Biochemist: The target is an addiction module antidote protein of the bacterial HigA family: MPMHNPVHPGRILKEEILEPLGISAAEAARRLKLKRGGLSRVLNEHAAVSPSLAIRLEMAGVSTARMWLKMQSAYDCAKERRKPAPNVQRLVPENDRAAGVHWPDS

The starting nanobody, numbered sequentially, is: QVQLQESGGGLVEAGGSLRLSCLGSGLTDSIFLYGWFRQAPGKEREFVASIFRRVSITNYADSVKGRFTISRDNAKNTVYLQMSSLKPEDTAVYYCAGFGILDRPVWGQGTQVTVSS

Folding the sequences together gives this model.
């Protein structure tokens, strides 16, 4: 899904999950079996939610790993789309669905 | 447990307006993101708009940007979709969804919006 206003999943974890539950970064790191500094970088949007963190969050009962990684992917894509678009040439011919599209032989 | 119920759908002429509501009940504090989705006959369900429960960020599909506005009233556990400048291609069943701590998103039953030309 394209997003105009991407939200880093670390901010979601911080503001939507940890703060309302009253759980400090130190306590969260301890329960997730993570280094506090590594988790703090994610919460402050300086590092991505990794597959490891996503699985640990799922194990801790906080959404699913798939949801965390989807949010990270959406954020990364939205951030990339804000950059000036490169002049990319199509790999797949543009087609007219009604007028007989000629795909390579299958 | 969270339940979502949409309302406000109906028949409207092109160029008109409708306001959809999504009322949450149960453990709504477990939801951190609300979304509106729609599905026209024979098409895949598509994203329309989203709003976070606490973070003040909204997102819109390109097809509705500038015409639709998502908002929330956390005191009433309600999310709204204000639809303006409606077009026949906006005709669909509109679904409210909640994403949160639970493993699966929560979906409402949907409300039909029909835009006549």
């Amino acid at each position: 899904m394209p997003m105009h206003n991407p939200v880093h999943p670390g901010r979601i974890l911080k503001e939507e999950i940890l703060e309302p539950l009253g759980i400090s970064a130190a306590e969260a790191a301890r329960r997730l079996k993570l280094k506090r500094g590594g988790l703090s970088r994610v919460l402050n949007e300086h590092a991505a939610v990794s597959p490891s963190l996503a699985i640990r969050l799922e194990m801790a009962g906080v959404s699913t790993a798939r949801m965390w990684l989807k949010m990270q992917s959406a954020y990364d894509c939205a951030k990339e789309r804000r950059k000036p678009a490169p002049n990319v040439q199509r790999l797949v011919p543009e087609n007219d669905r009604a007028a007989g599209v000629h795909w390579p032989d299958s | 447990q969270v339940q979502l119920q949409e309302s406000g759908g109906g028949l409207v002429e092109a160029g008109g307006s409708l306001r959809l509501s999504c009322l949450g009940s149960g453990l709504t504090d477990s939801i951190f993101l609300y979304g509106w989705f729609r599905q026209a006959p024979g098409k895949e369900r598509e994203f329309v708009a989203s709003i976070f429960r606490r973070v003040s960020i909204t997102n819109y599909a390109d097809s509705v940007k500038g015409r639709f506005t998502i908002s929330r009233d956390n005191a009433k556990n309600t999310v709204y979709l204000q639809m303006s400048s409606l077009k026949p291609e906006d005709t669909a069943v509109y679904y409210c969804a909640g994403f949160g701590i639970l493993d699966r998103p929560v979906w409402g039953q949907g409300t039909q919006v029909t835009v006549s030309s």

Structural biologist: All the structures and binding changes here are computed, and none is confirmed by measurement.

Biochemist: With Arg54Gln and Ile101Val, does the nanobody bind more tightly or more loosely than the starting template?

Structural biologist: More loosely, by prediction. In the template, CDR2's Arg54 forms a salt bridge with target Glu16, and CDR3's Ile101 rests against target Ile17. Glutamine removes the charge and valine shortens the reach, so either could matter. The variant has no reliable modelled placement.

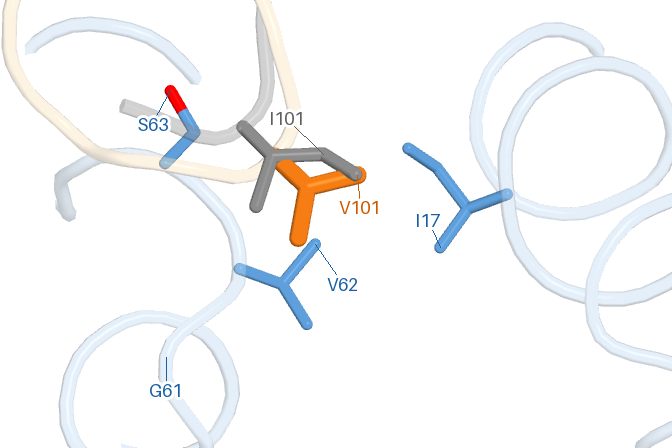
Ile101Val near target Ile17, Gly61, Val62 and Ser63, with the old side chain gray, the new one orange and target residues blue. Throughout, dashed lines are the polar contacts of just the one model drawn; the discussion ignores those that don't recur across predictions.

Biochemist: Would Phe32Asn with Thr58Val help or hurt?

Structural biologist: Hurt, the prediction says, and the binding position becomes uncertain. CDR1's Phe32 covers target Ile12, Glu16, Ile17 and Met71, a largely greasy patch that probably suits asparagine poorly. However, Thr58, which hydrogen-bonds to target Asn5 through the backbone, changes too.

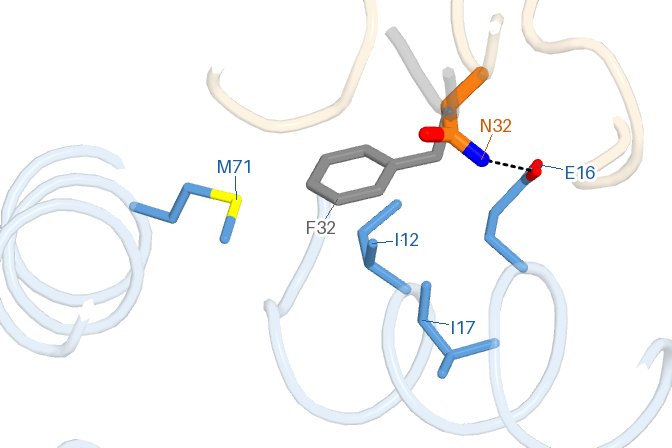
Phe32Asn with target Ile12, Glu16, Ile17 and Met71.

Biochemist: Does Ile101Phe make the binder stickier?

Structural biologist: No, it is predicted to be about equally sticky. The ring keeps target Ile17 and adds Val62. Binder Phe52 gains target Glu16, while binder Phe99 loses target Met67, so the changes may cancel. The template stays.

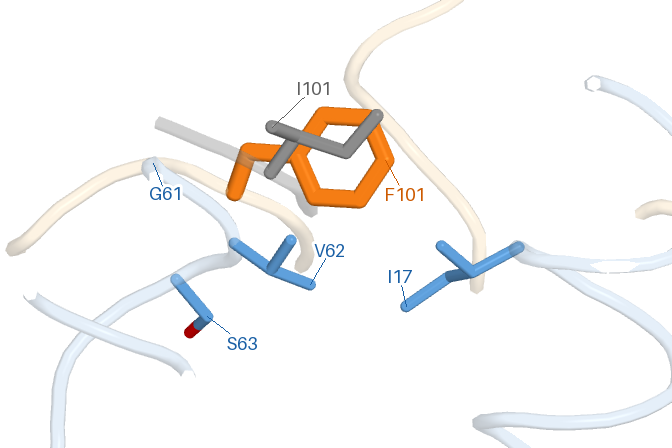
Ile101Phe with target Ile17, Gly61, Val62 and Ser63.

Biochemist: Tell me what Ser50His with Leu102Ser does to affinity.

Structural biologist: It raises predicted affinity. In CDR2, Ser50 only grazes target Met3, whereas the larger histidine lies against it. CDR3's position 102 makes no lasting contact with either side chain. The Met3 contact may help, but neither edit is tested alone. Both enter the template.

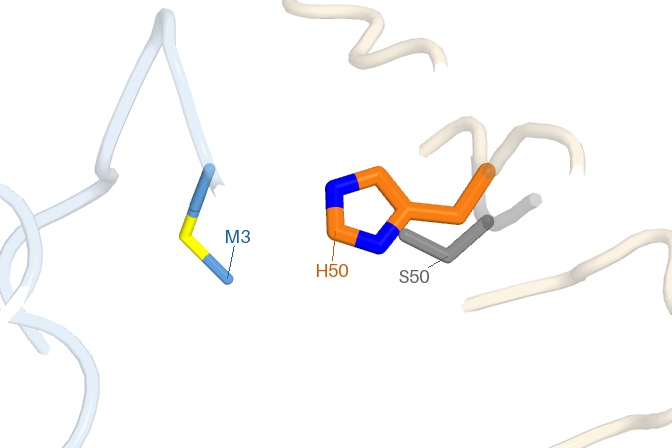
Ser50His with target Met3.

Biochemist: Is binding tighter or looser with Ser56Gly?

Structural biologist: Much looser in the prediction, with no dependable binding position. Ser56 has no steady hold on the target, so contacts don't explain this. Glycine may make CDR2 too flexible to present its neighbouring residues well.

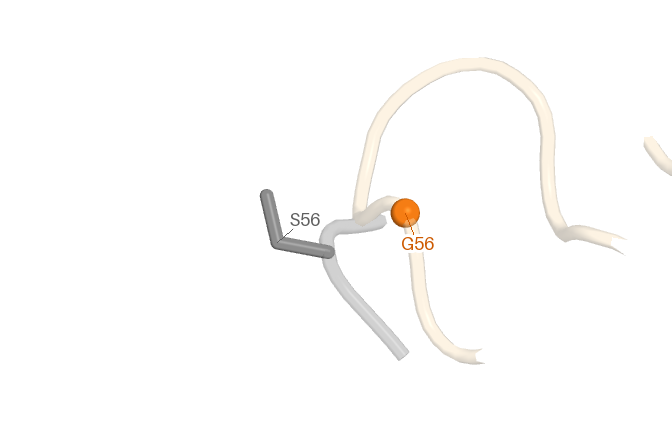
Ser56Gly, with no target residue close enough to draw.

Biochemist: Does Ile57Ser help or hurt the interaction?

Structural biologist: It is expected to hurt. CDR2's Ile57 sits against Asn5 and Val7 in the target's N-terminal loop, and serine hardly reaches them. Binder Val55 picks up Val7, but binder Thr58 and Asn59 lose their hydrogen bonds to Asn5. Isoleucine's bulk may keep that stretch seated.

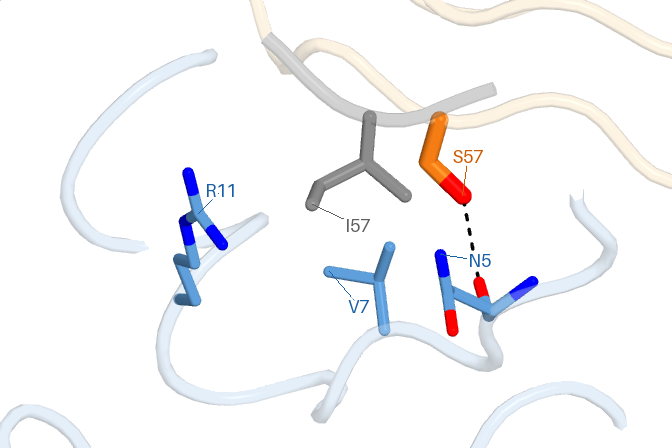
Ile57Ser with target Asn5, Val7 and Arg11.

Biochemist: Do Phe52Leu and Ile57Leu make it stickier?

Structural biologist: No, far less sticky, as modelled, and the complex is unresolved. CDR2's Phe52 bridges target Val7 and Ile12, while Ile57 meets Asn5 and Val7. Both replacements remain hydrophobic, which suggests that shape matters at one or both positions.

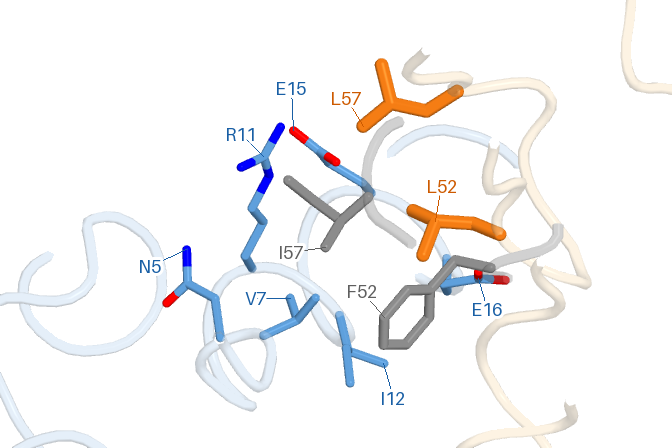
Phe52Leu and Ile57Leu with target Asn5, Val7, Arg11, Ile12, Glu15 and Glu16.

Biochemist: What does Phe52Leu with Asp103Glu do to affinity?

Structural biologist: It lowers predicted affinity sharply, leaving no trustworthy placement. CDR3's Asp103 touches target Thr64, and glutamate keeps its charge but adds length. Losing the Phe52 ring is the shared suspect in these two variants, although neither isolates it.

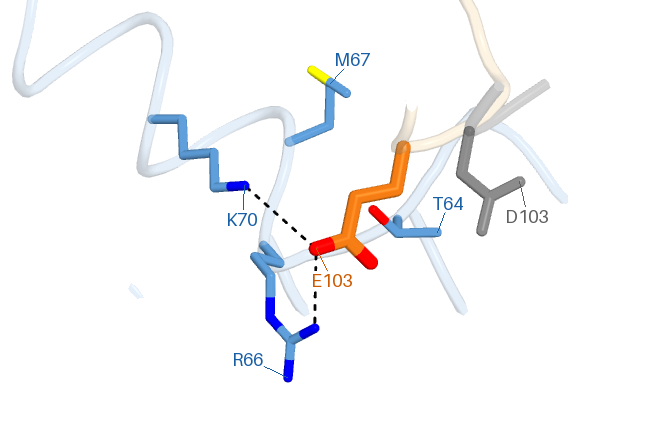
Asp103Glu with target Thr64, Arg66, Met67 and Lys70.

Biochemist: Does Val55Ile bind more tightly or more loosely than the template?

Structural biologist: Far more tightly, by prediction. CDR2's Val55 lies along a target helix at Arg11, Glu15 and Glu16, with a backbone hydrogen bond to Glu16. Isoleucine keeps all that and also reaches Ile12. One extra carbon apparently fills a hydrophobic gap while preserving the branched shape. This becomes the template.

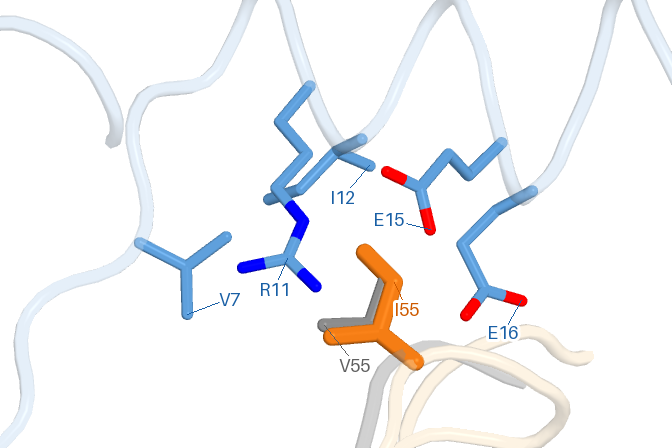
Val55Ile with target Val7, Arg11, Ile12, Glu15 and Glu16.

Biochemist: Would Asn59Tyr help or hurt?

Structural biologist: Hurt badly, according to the prediction. CDR2's Asn59 contacts target Met3 and Asn5 and hydrogen-bonds to the backbone of His4 and Asn5. Tyrosine extends to Pro6 and Val7, bonding to the backbone of Asn5 and Val7 instead. Binder Phe37 gains target Met1, but binder Thr58 and Asp62 lose their bonds to Asn5 and His4. The wider footprint seems to disrupt a well-matched network.

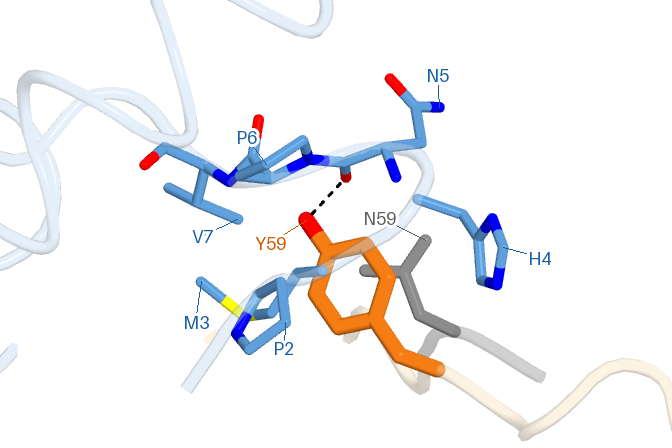
Asn59Tyr with target Pro2, Met3, His4, Asn5, Pro6 and Val7.

Biochemist: Is it stickier with Gly100Tyr?

Structural biologist: No, less sticky in the model. CDR3's Gly100 brushes target Ser63, and tyrosine finds no stable partner. Binder Ile101 gains contact with target Ile17 and a backbone bond to Ser63, while binder Asp103 loses target Thr64. The ring may shift the loop unproductively.

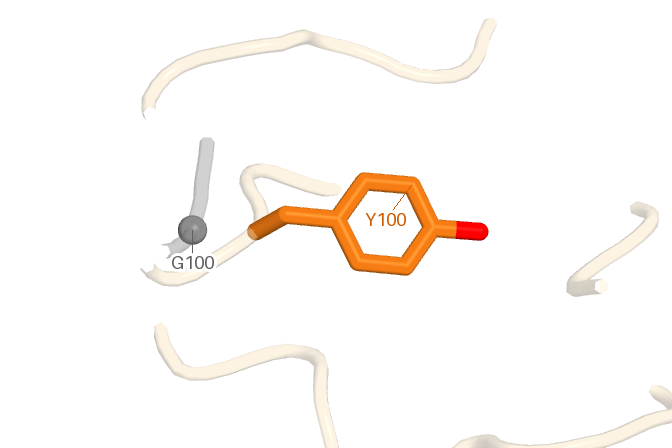
Gly100Tyr, with no target residue near enough to show.

Biochemist: Tell me how Ile55Trp with Asn59Tyr affects affinity.

Structural biologist: Predicted affinity drops steeply, and no convincing complex emerges. Tryptophan may be too large for Ile55's place on the target helix. But Asn59Tyr is already very unfavorable alone, so tryptophan's share is unknown.

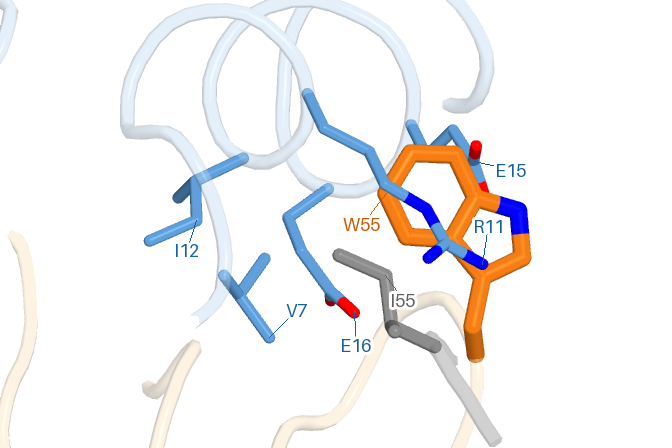
Ile55Trp, laid onto the earlier design's pose, with target Val7, Arg11, Ile12, Glu15 and Glu16.

Biochemist: Tighter or looser with Ile55Phe and Gly100Met?

Structural biologist: Much looser, as computed, with the placement in doubt. A ring could crowd the target helix where isoleucine fits, and methionine adds bulk where binder Gly100 skims target Ser63. Either could be responsible.

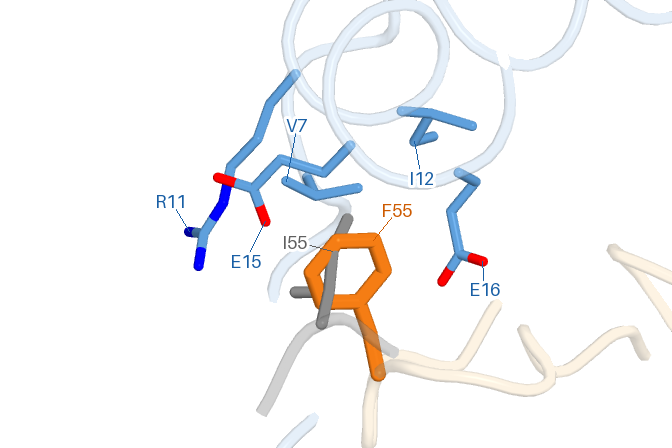
Ile55Phe with target Val7, Arg11, Ile12, Glu15 and Glu16.

Biochemist: Do Ile57Met and Gly100Phe help or hurt?

Structural biologist: They are predicted to hurt greatly, and the binder has no clear position. Flexible methionine replaces the branched side chain against target Val7, while position 100 again receives a ring. Both positions fare poorly in other variants, so I can't divide the blame.

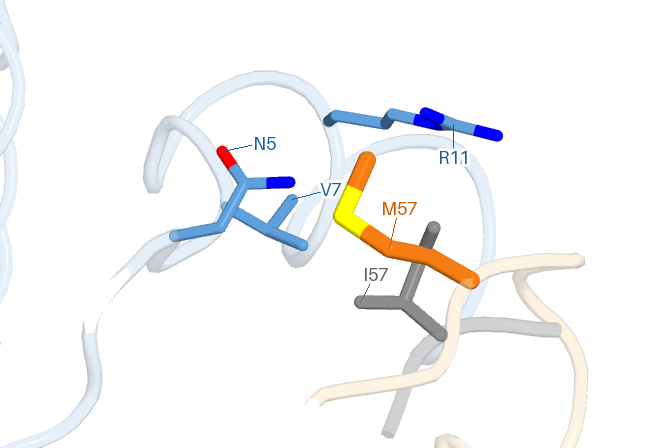
Ile57Met with target Asn5, Val7 and Arg11.

Biochemist: Do His50Ile and Asn59Asp make the binder stickier?

Structural biologist: No, it is expected to be far less sticky. His50 makes no steady contact in this template, and isoleucine does reach target Met3. Asp59 keeps only target His4, losing Met3 and Asn5. Binder Ile101 gains a bond to target Ser63, but binder Thr58 and Asp62 again lose their hydrogen bonds, and Phe52 loses target Glu16. Aspartate lacks asparagine's hydrogen-donating amide, a plausible cause, though the edits aren't separated.

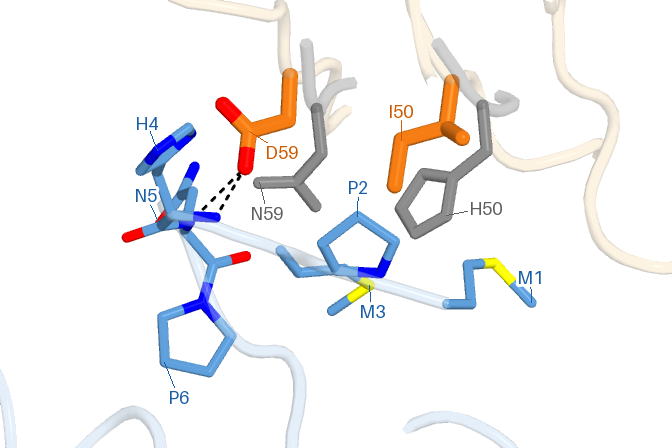
Asn59Asp and His50Ile with target Met1, Pro2, Met3, His4, Asn5 and Pro6.

Biochemist: What does Phe52Met do to affinity?

Structural biologist: It greatly lowers predicted affinity, and the binding arrangement becomes unreliable. Phe52 here spans target Val7, Ile12 and Glu16. As a lone edit, this suggests that a flexible hydrophobic chain cannot replace the broad, rigid ring, consistent with both leucine variants.

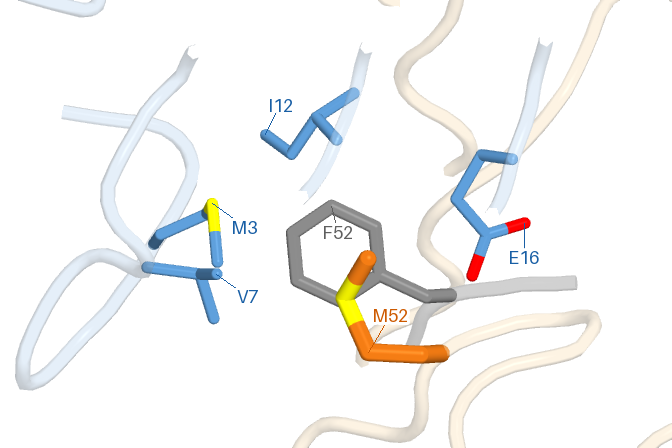
Phe52Met with target Met3, Val7, Ile12 and Glu16.

Biochemist: With Arg53Asn and Ser102Val, is binding tighter or looser?

Structural biologist: Looser, by prediction. Before and after, binder position 53 only skims target Glu16, and position 102 only skims target Ser63. Contacts don't explain the result, though losing a positive charge near Glu16 might contribute.

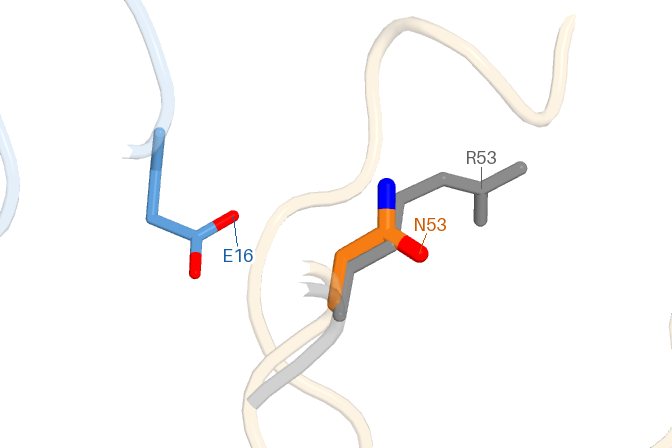
Arg53Asn with target Glu16.

Biochemist: Which design is best overall?

Structural biologist: The template carrying Ser50His, Val55Ile and Leu102Ser, which has a confidently modelled interface and is predicted to bind far better than the start: QVQLQESGGGLVEAGGSLRLSCLGSGLTDSIFLYGWFRQAPGKEREFVAHIFRRISITNYADSVKGRFTISRDNAKNTVYLQMSSLKPEDTAVYYCAGFGISDRPVWGQGTQVTVSS

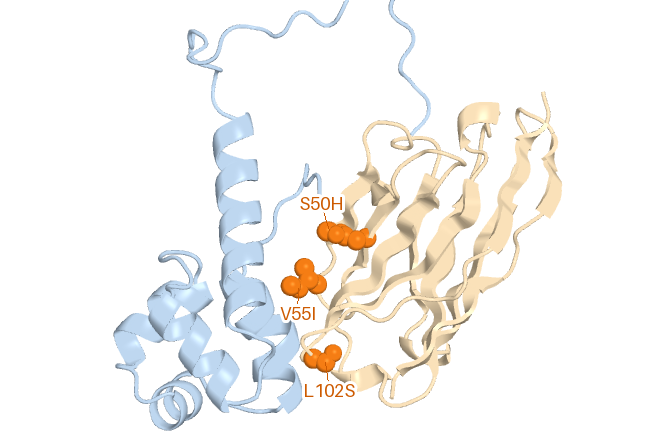
The whole final complex, with the target pale blue, the binder pale orange and side chains that differ from the start as orange spheres.

Biochemist: What does this target want from a binder?

Structural biologist: The predictions favor a closely fitted CDR2. Against the target's Arg11 to Glu16 helix and nearby Val7, they favor an aromatic ring at binder position 52 and isoleucine at 55 and 57. Along the target's N-terminal loop, they favor Asn59's small amide, supported by hydrogen bonds from binder Thr58 and Asp62. Binder Phe32 and Arg54 also meet the helix and look worth keeping, as do His50 and Ser102, although evidence for these comes only from paired edits.

The predictions disfavor glycine at binder position 56, serine at 57, methionine at 52 and tyrosine at 59 or 100. Less certainly, they also disfavor rings at 55 and aspartate at 59. Extra contacts appear most useful when they leave the existing hydrogen bonds in place.